# Editing a nanobody against a Burkholderiales chemotaxis protein

A lone tryptophan is the only aromatic residue in this site, a mostly helical surface of leucines, small side chains and scattered charges. The target was a chemotaxis protein from Burkholderiales, possibly just one domain of it, and the binder was a nanobody. All structures and outcomes here came from computation, not from experiment.

Target sequence: MSGNAPNQALLEALGKLIKDVQDLVMLLGQGLSRAKPWQRQLSAHLADIDRQLQVLRMTVAMEKQDGEILEAAEQLAGLSRLAGAALAGSRVDPTTRAAIKLIGDLTVRIRTTLQEARG

Starting nanobody: QVQLVESGGGLVQAGGSLRLSCAASGRTSSIVLAGWFRQAQGKEREFVATIFWSGGYTYYTNSVKGRFTISRDDATNTVYLQMNSLKPEDTAIYYCAAAGTFRADGDDEAKKYDYWGQGTQVTVSS

Predicted starting complex, target first:
Amino acid sequence: MSGNAPNQALLEALGKLIKDVQDLVMLLGQGLSRAKPWQRQLSAHLADIDRQLQVLRMTVAMEKQDGEILEAAEQLAGLSRLAGAALAGSRVDPTTRAAIKLIGDLTVRIRTTLQEARG
Amino acid sequence: QVQLVESGGGLVQAGGSLRLSCAASGRTSSIVLAGWFRQAQGKEREFVATIFWSGGYTYYTNSVKGRFTISRDDATNTVYLQMNSLKPEDTAIYYCAAAGTFRADGDDEAKKYDYWGQGTQVTVSS
């Protein structure tokens, strides 16, 4: 027997992960100059990630079907991976590159957390 | 306005450990990024570690990975640098830094930070 509060702890973990991604996306977007092509490219990717993050938040908040929530998380992770790949050859500063990688890692963790919760 | 004060530096033997503290005061609710830099005699200031204020996620320069840990305590507005397995090459003045905005550009890492402490000396003897 797995214990009396696994769903609550899981929901809290998901909420924290989603908030952390939201905060990082906002931080990067607000701090992004548009002077260089990679900055404009990143800005566009962040907008896509933010839109998908809102879809995920709404599917969770509205208690949509398990498949819909997981699909939203899969799309979020995919968009985050595309952002990292698109900028791999660019002269992105180390801290910004670390933030992009972190967003990707967290969105993967959201996906795996949801996958584990569904058994 | 954010003020940063470092402490915890000193003399230590190679292989030893030190924990640096950086007490933040003022408009600390505006901090989004904090970090540690160091400057050895005759060298330029170099990046050591950063912590993203939201979530507490961290990033390190390669030479300190696995040996140094940056962390923070929200209750006391203090940033720490735990330095283990110290080497003579770690000898430097260590500076705490913080930023109220994040700047995503290709500039020098130090230019991303708005507020700086006065520094604390760390000396690692062989």

Numbering runs sequentially along each chain, without an antibody scheme. Every edit was made in the binder, and each step was compared with the working design, the best found up to then.

## S54R

With S54R, in CDR2, predicted affinity fell. Ser54 had hydrogen-bonded to target Asp23. Arginine formed salt bridges with target Asp20 and Asp23, but also approached the positively charged Lys19, while binder Phe52 lost touch with target Leu24. Repulsion and disturbed packing may have outweighed the new charge pairs.

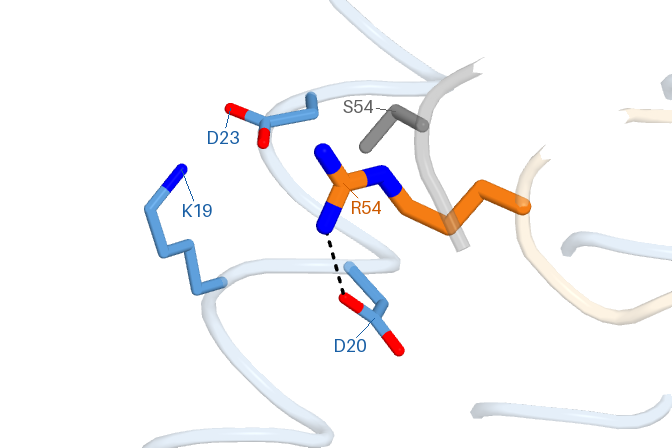
S54R beside target Lys19, Asp20 and Asp23, with the old side chain gray, the new one orange and target residues blue. Here and below, any dashes link polar atoms that lie close in one sampled model; some don't hold up in repeat predictions, and the text doesn't count them.

## A104L/D105Y

The CDR3 pair A104L/D105Y underperformed by a wide margin in silico. Ala104 had lain against target Leu32 and Thr96, its backbone hydrogen-bonding to Gly31 and Gln39, whereas binder Asp105 had only grazed the target. The variant could not be placed reliably. Crowding is plausible, but neither edit could be blamed alone.

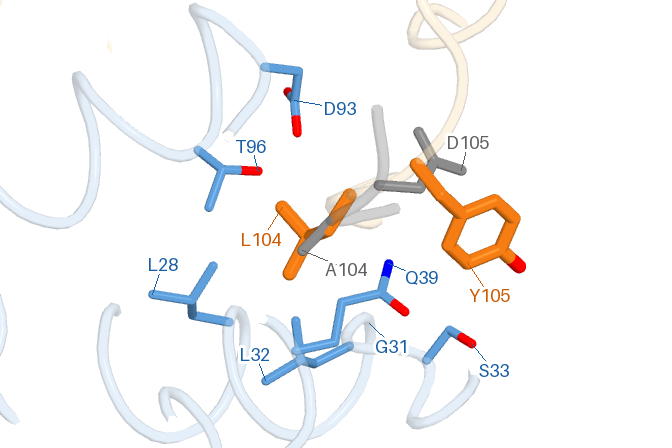
A104L/D105Y near target Gly31, Leu32, Gln39 and Thr96.

## F52I

Predicted affinity decreased sharply with F52I. This CDR2 phenylalanine had rested on target Leu24, Thr95 and Ala99. Isoleucine kept Ala99 but otherwise met Ala98 and Leu102, and the hydrogen bonds from binder Ser54 and Tyr57 to the target's aspartates disappeared. The flat ring probably helped seat the whole loop.

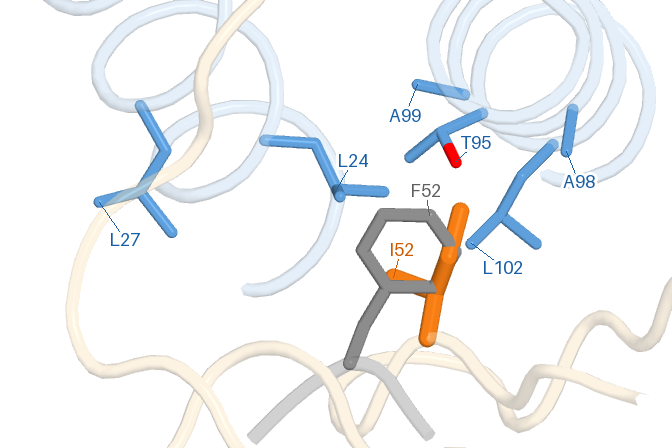
F52I among target Leu24, Thr95, Ala98, Ala99 and Leu102.

## F102W

F102W, in CDR3, lowered predicted affinity. Phe102 had covered target Leu27, Leu28, Thr95 and Thr96. Tryptophan retained all of these, reached Ala99 and hydrogen-bonded to Thr96. The contacts did not explain the decline, though the larger ring may have fitted less comfortably.

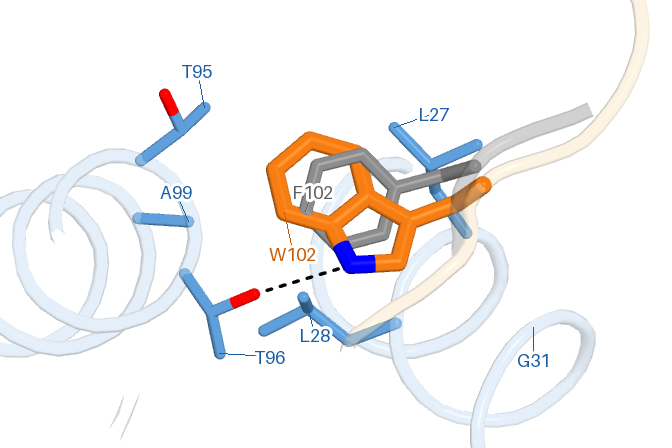
F102W with target Leu27, Leu28, Thr95, Thr96 and Ala99.

## A104D

A104D underperformed the working design in silico. Aspartate still touched target Leu32 and hydrogen-bonded to Gln39 and the Ser33 backbone. However, alanine's backbone bond to target Gly31 and its contact with Thr96 were gone. A small side chain probably let CDR3 lie closer to the target.

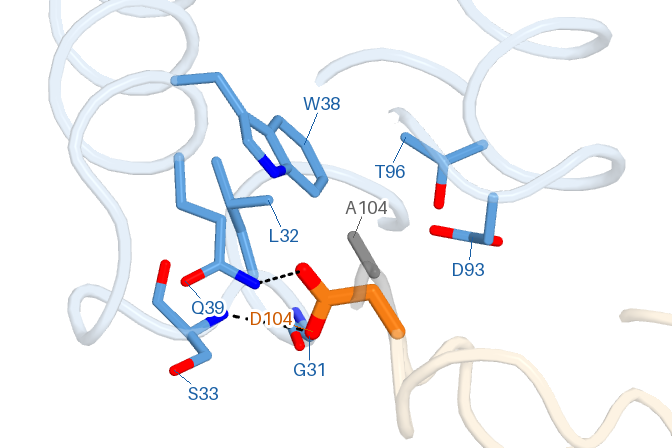
A104D near target Gly31, Leu32, Ser33, Gln39 and Thr96.

## F102D/E109K

Predicted affinity fell steeply with F102D/E109K, and no dependable binding arrangement emerged. The first edit put a charge where a ring had met target Leu27 and Leu28. The second removed a CDR3 glutamate that sat near the like-charged target Asp93 but hydrogen-bonded to Thr95. Any benefit from reversing that charge could not be judged separately.

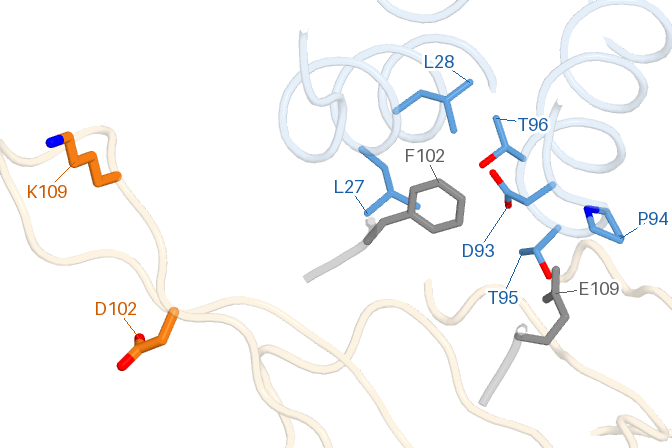
F102D/E109K laid onto the earlier design's pose, with target Leu27, Leu28, Asp93 and Thr95.

## L33V/F52V

L33V/F52V brought a large decrease in predicted affinity. Leu33, in CDR1, had only brushed target Thr95, while Phe52 had spanned Leu24, Thr95 and Ala99. The modelled complex was too uncertain to give new contacts. Loss of the ring is the likelier cause, given F52I, although the edits were not separated.

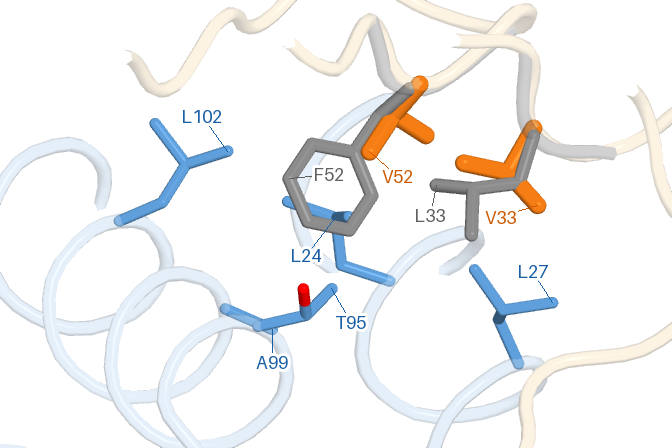
L33V/F52V laid onto the earlier design's pose, with target Leu24, Thr95 and Ala99.

## Y59N/G106F

After Y59N/G106F, predicted affinity decreased. In CDR2, Tyr59 had leaned on target Pro94 and Ala98, and asparagine kept only Ala98. In CDR3, the phenylalanine replacing Gly106 merely skimmed target Asp93, while binder Ala104 lost its contacts with target Leu32 and Gln39. Either reduced packing or a disturbed loop could have been responsible.

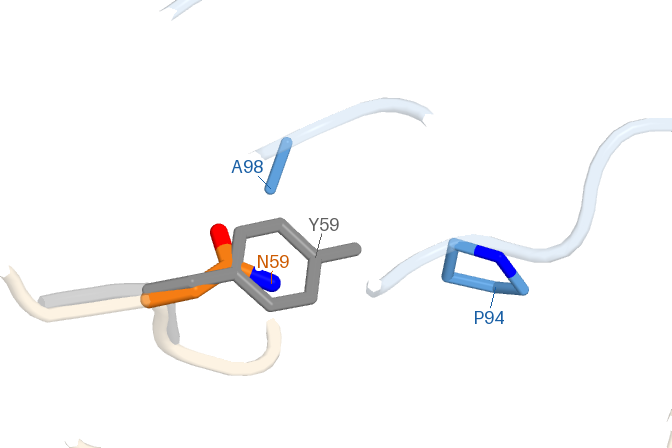
Y59N beside target Pro94 and Ala98.

## F52V/A104F

The F52V/A104F variant underperformed badly in silico, and the binder shifted on the target. Val52 touched only target Ala98. Phe104 spread over target Leu27, Leu28, Thr95 and Thr96, the patch binder Phe102 occupied in the working design. Binder Val32 left target Leu27, and Ser54 lost its bond to Asp23. The new contacts apparently could not replace the original fit.

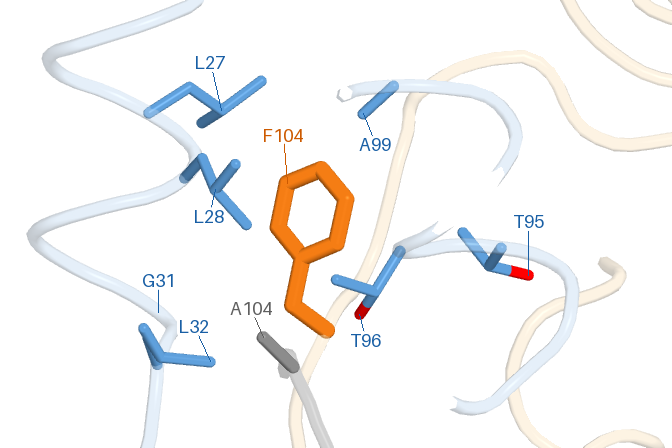
A104F with target Leu27, Leu28, Gly31, Thr95, Thr96 and Ala99.

## F52M

F52M caused predicted affinity to fall a long way. No trustworthy placement was found, so methionine's contacts were unknown. Like isoleucine and valine, it is hydrophobic but lacks a ring, which suggests that the surface around target Leu24, Thr95 and Ala99 favored phenylalanine's broad, rigid shape.

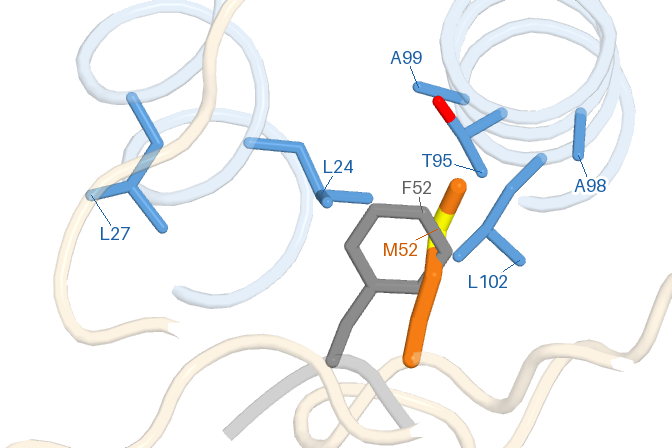
F52M near target Leu24, Thr95 and Ala99.

## R103K/G106A

With R103K/G106A, predicted affinity rose, and this variant became the working design, the first change to it. Both CDR3 positions stayed peripheral. Lys103, like the arginine, only grazed target Gly31 and Thr96, and Ala106 made glancing contact with Asp93. These contacts did not account for the gain. Alanine may have steadied the loop, but neither edit was tested alone.

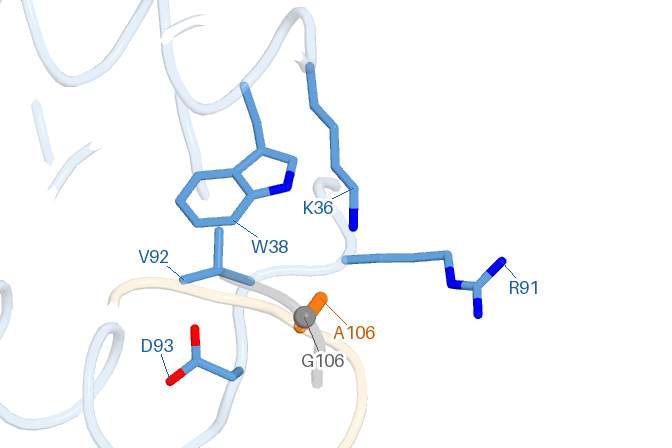
G106A near target Lys36, Trp38 and Asp93.

## F102M/E109T

Predicted affinity decreased greatly with F102M/E109T. Methionine kept target Leu27, Leu28 and Thr95 but exchanged Thr96 for Ala99. Thr109 lost the glutamate's hydrogen bonds to target Thr95, and binder Phe52 and Lys112 also drew away from that residue. A new salt bridge between binder Asp107 and target Arg91 evidently did not make up for the loosening around Thr95.

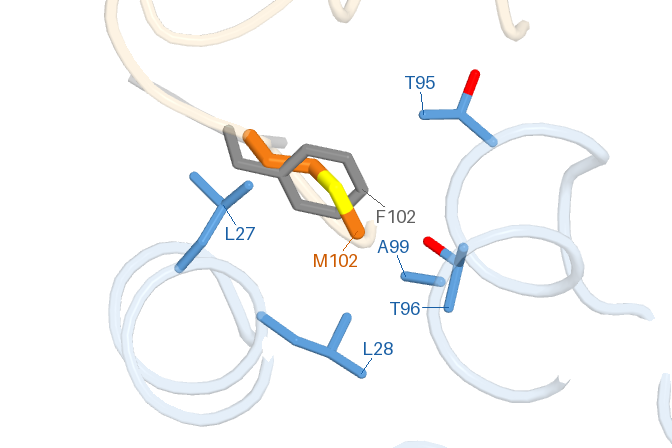
F102M with target Leu27, Leu28, Thr95, Thr96 and Ala99.

## G55S

G55S, in CDR2, underperformed in silico. Glycine had lain at the fringe of the interface by target Asp20, and serine added only a faint contact with Lys16. Binder Ser54 meanwhile sat less snugly against target Asp23. The loop may have relied on backbone angles that glycine adopts most easily.

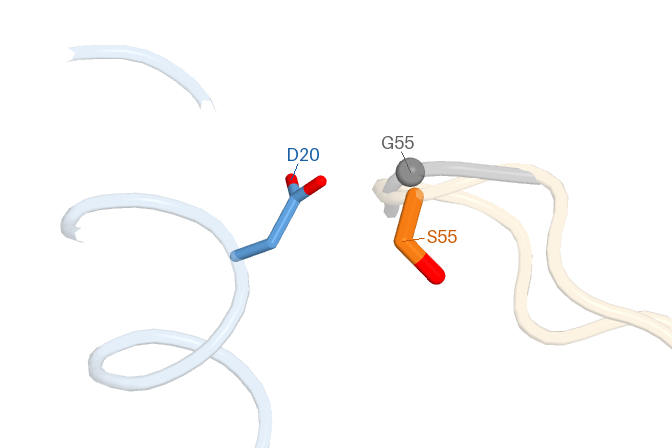
G55S beside target Asp20.

## G55P/Y57T

For G55P/Y57T, the fall in predicted affinity was large. Proline pressed against target Asp20, Leu24 and Leu102. Threonine kept target Leu102 but lost the tyrosine's hydrogen bond to Asp20 and its contact with Leu106. Binder Phe52 and Ser54 also lost packing. A constrained backbone, the missing ring or both may have unsettled CDR2.

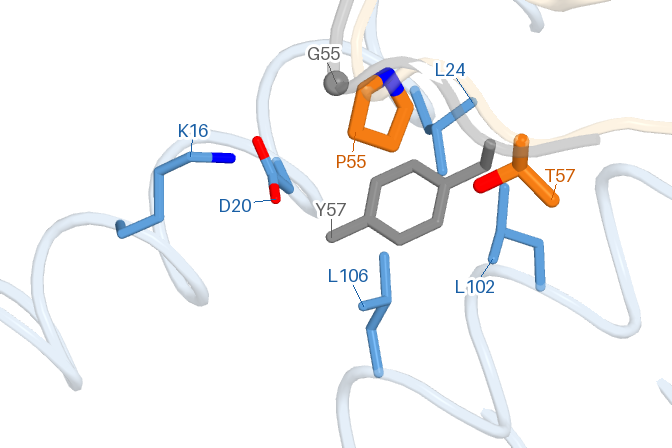
G55P/Y57T with target Asp20, Leu24, Leu102 and Leu106.

## F102Y

Predicted affinity increased with F102Y, and the edit was carried forward. The ring stayed against target Leu27, Leu28 and Thr95, reached Gly31, and now hydrogen-bonded to both the backbone and side chain of Thr96. Binder Tyr59 gained contact with target Thr95, though Glu109 lost its bond to that residue's backbone. Tryptophan had also bonded to Thr96, so the advantage probably lay in adding a polar group while keeping the ring's size.

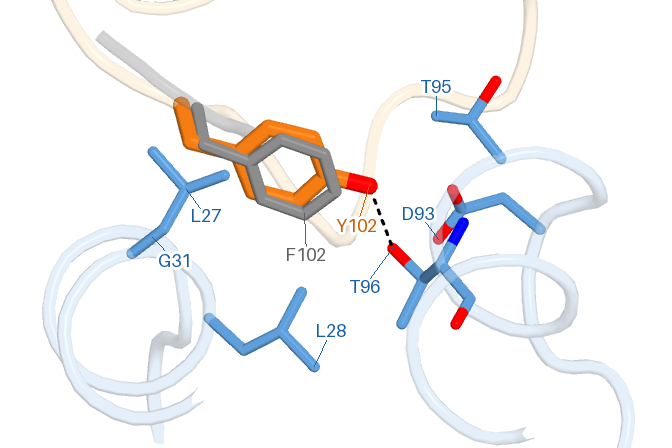
F102Y with target Leu27, Leu28, Gly31, Thr95 and Thr96.

## The final design

The best design carried F102Y/R103K/G106A. It far outperformed the starting nanobody in silico, and its interface was predicted with confidence. The binder's unedited Asp105 now lay against target Lys36, Trp38 and Gln39, forming a salt bridge with Lys36.

Final nanobody: QVQLVESGGGLVQAGGSLRLSCAASGRTSSIVLAGWFRQAQGKEREFVATIFWSGGYTYYTNSVKGRFTISRDDATNTVYLQMNSLKPEDTAIYYCAAAGTYKADADDEAKKYDYWGQGTQVTVSS

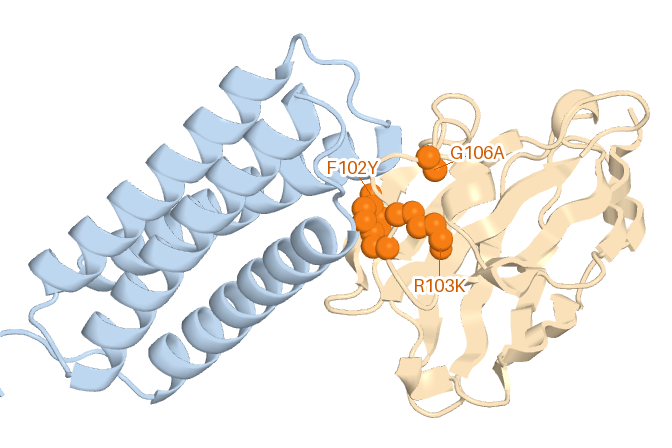
The final complex, with the target pale blue, the binder pale orange and side chains that differ from the start as orange spheres.

## What this target wants from a binder

The predictions favored aromatic rings at binder positions 52 and 102, covering target Leu24, Leu27, Leu28 and the helix around Thr95. Phenylalanine did best at 52, and tyrosine, which also bonded to target Thr96, did best at 102. Binder Tyr57 and Tyr59 extended this packing, although they were replaced only in paired edits.

Small residues were preferred at the margins: binder Ser54 against target Asp23, Gly55 beside it, and Ala104 with its backbone bonded to target Gly31. The best design also kept binder Glu109 bonded to target Thr95 and Lys112 paired with Asp93, while Lys103 and Ala106 were favored as a pair.

The predictions argued against aliphatic side chains at binder position 52, tryptophan or loss of the ring at 102, bulk or negative charge at 104, arginine at 54 and replacement of Gly55. Extra contacts, even salt bridges, were no guarantee of higher predicted affinity.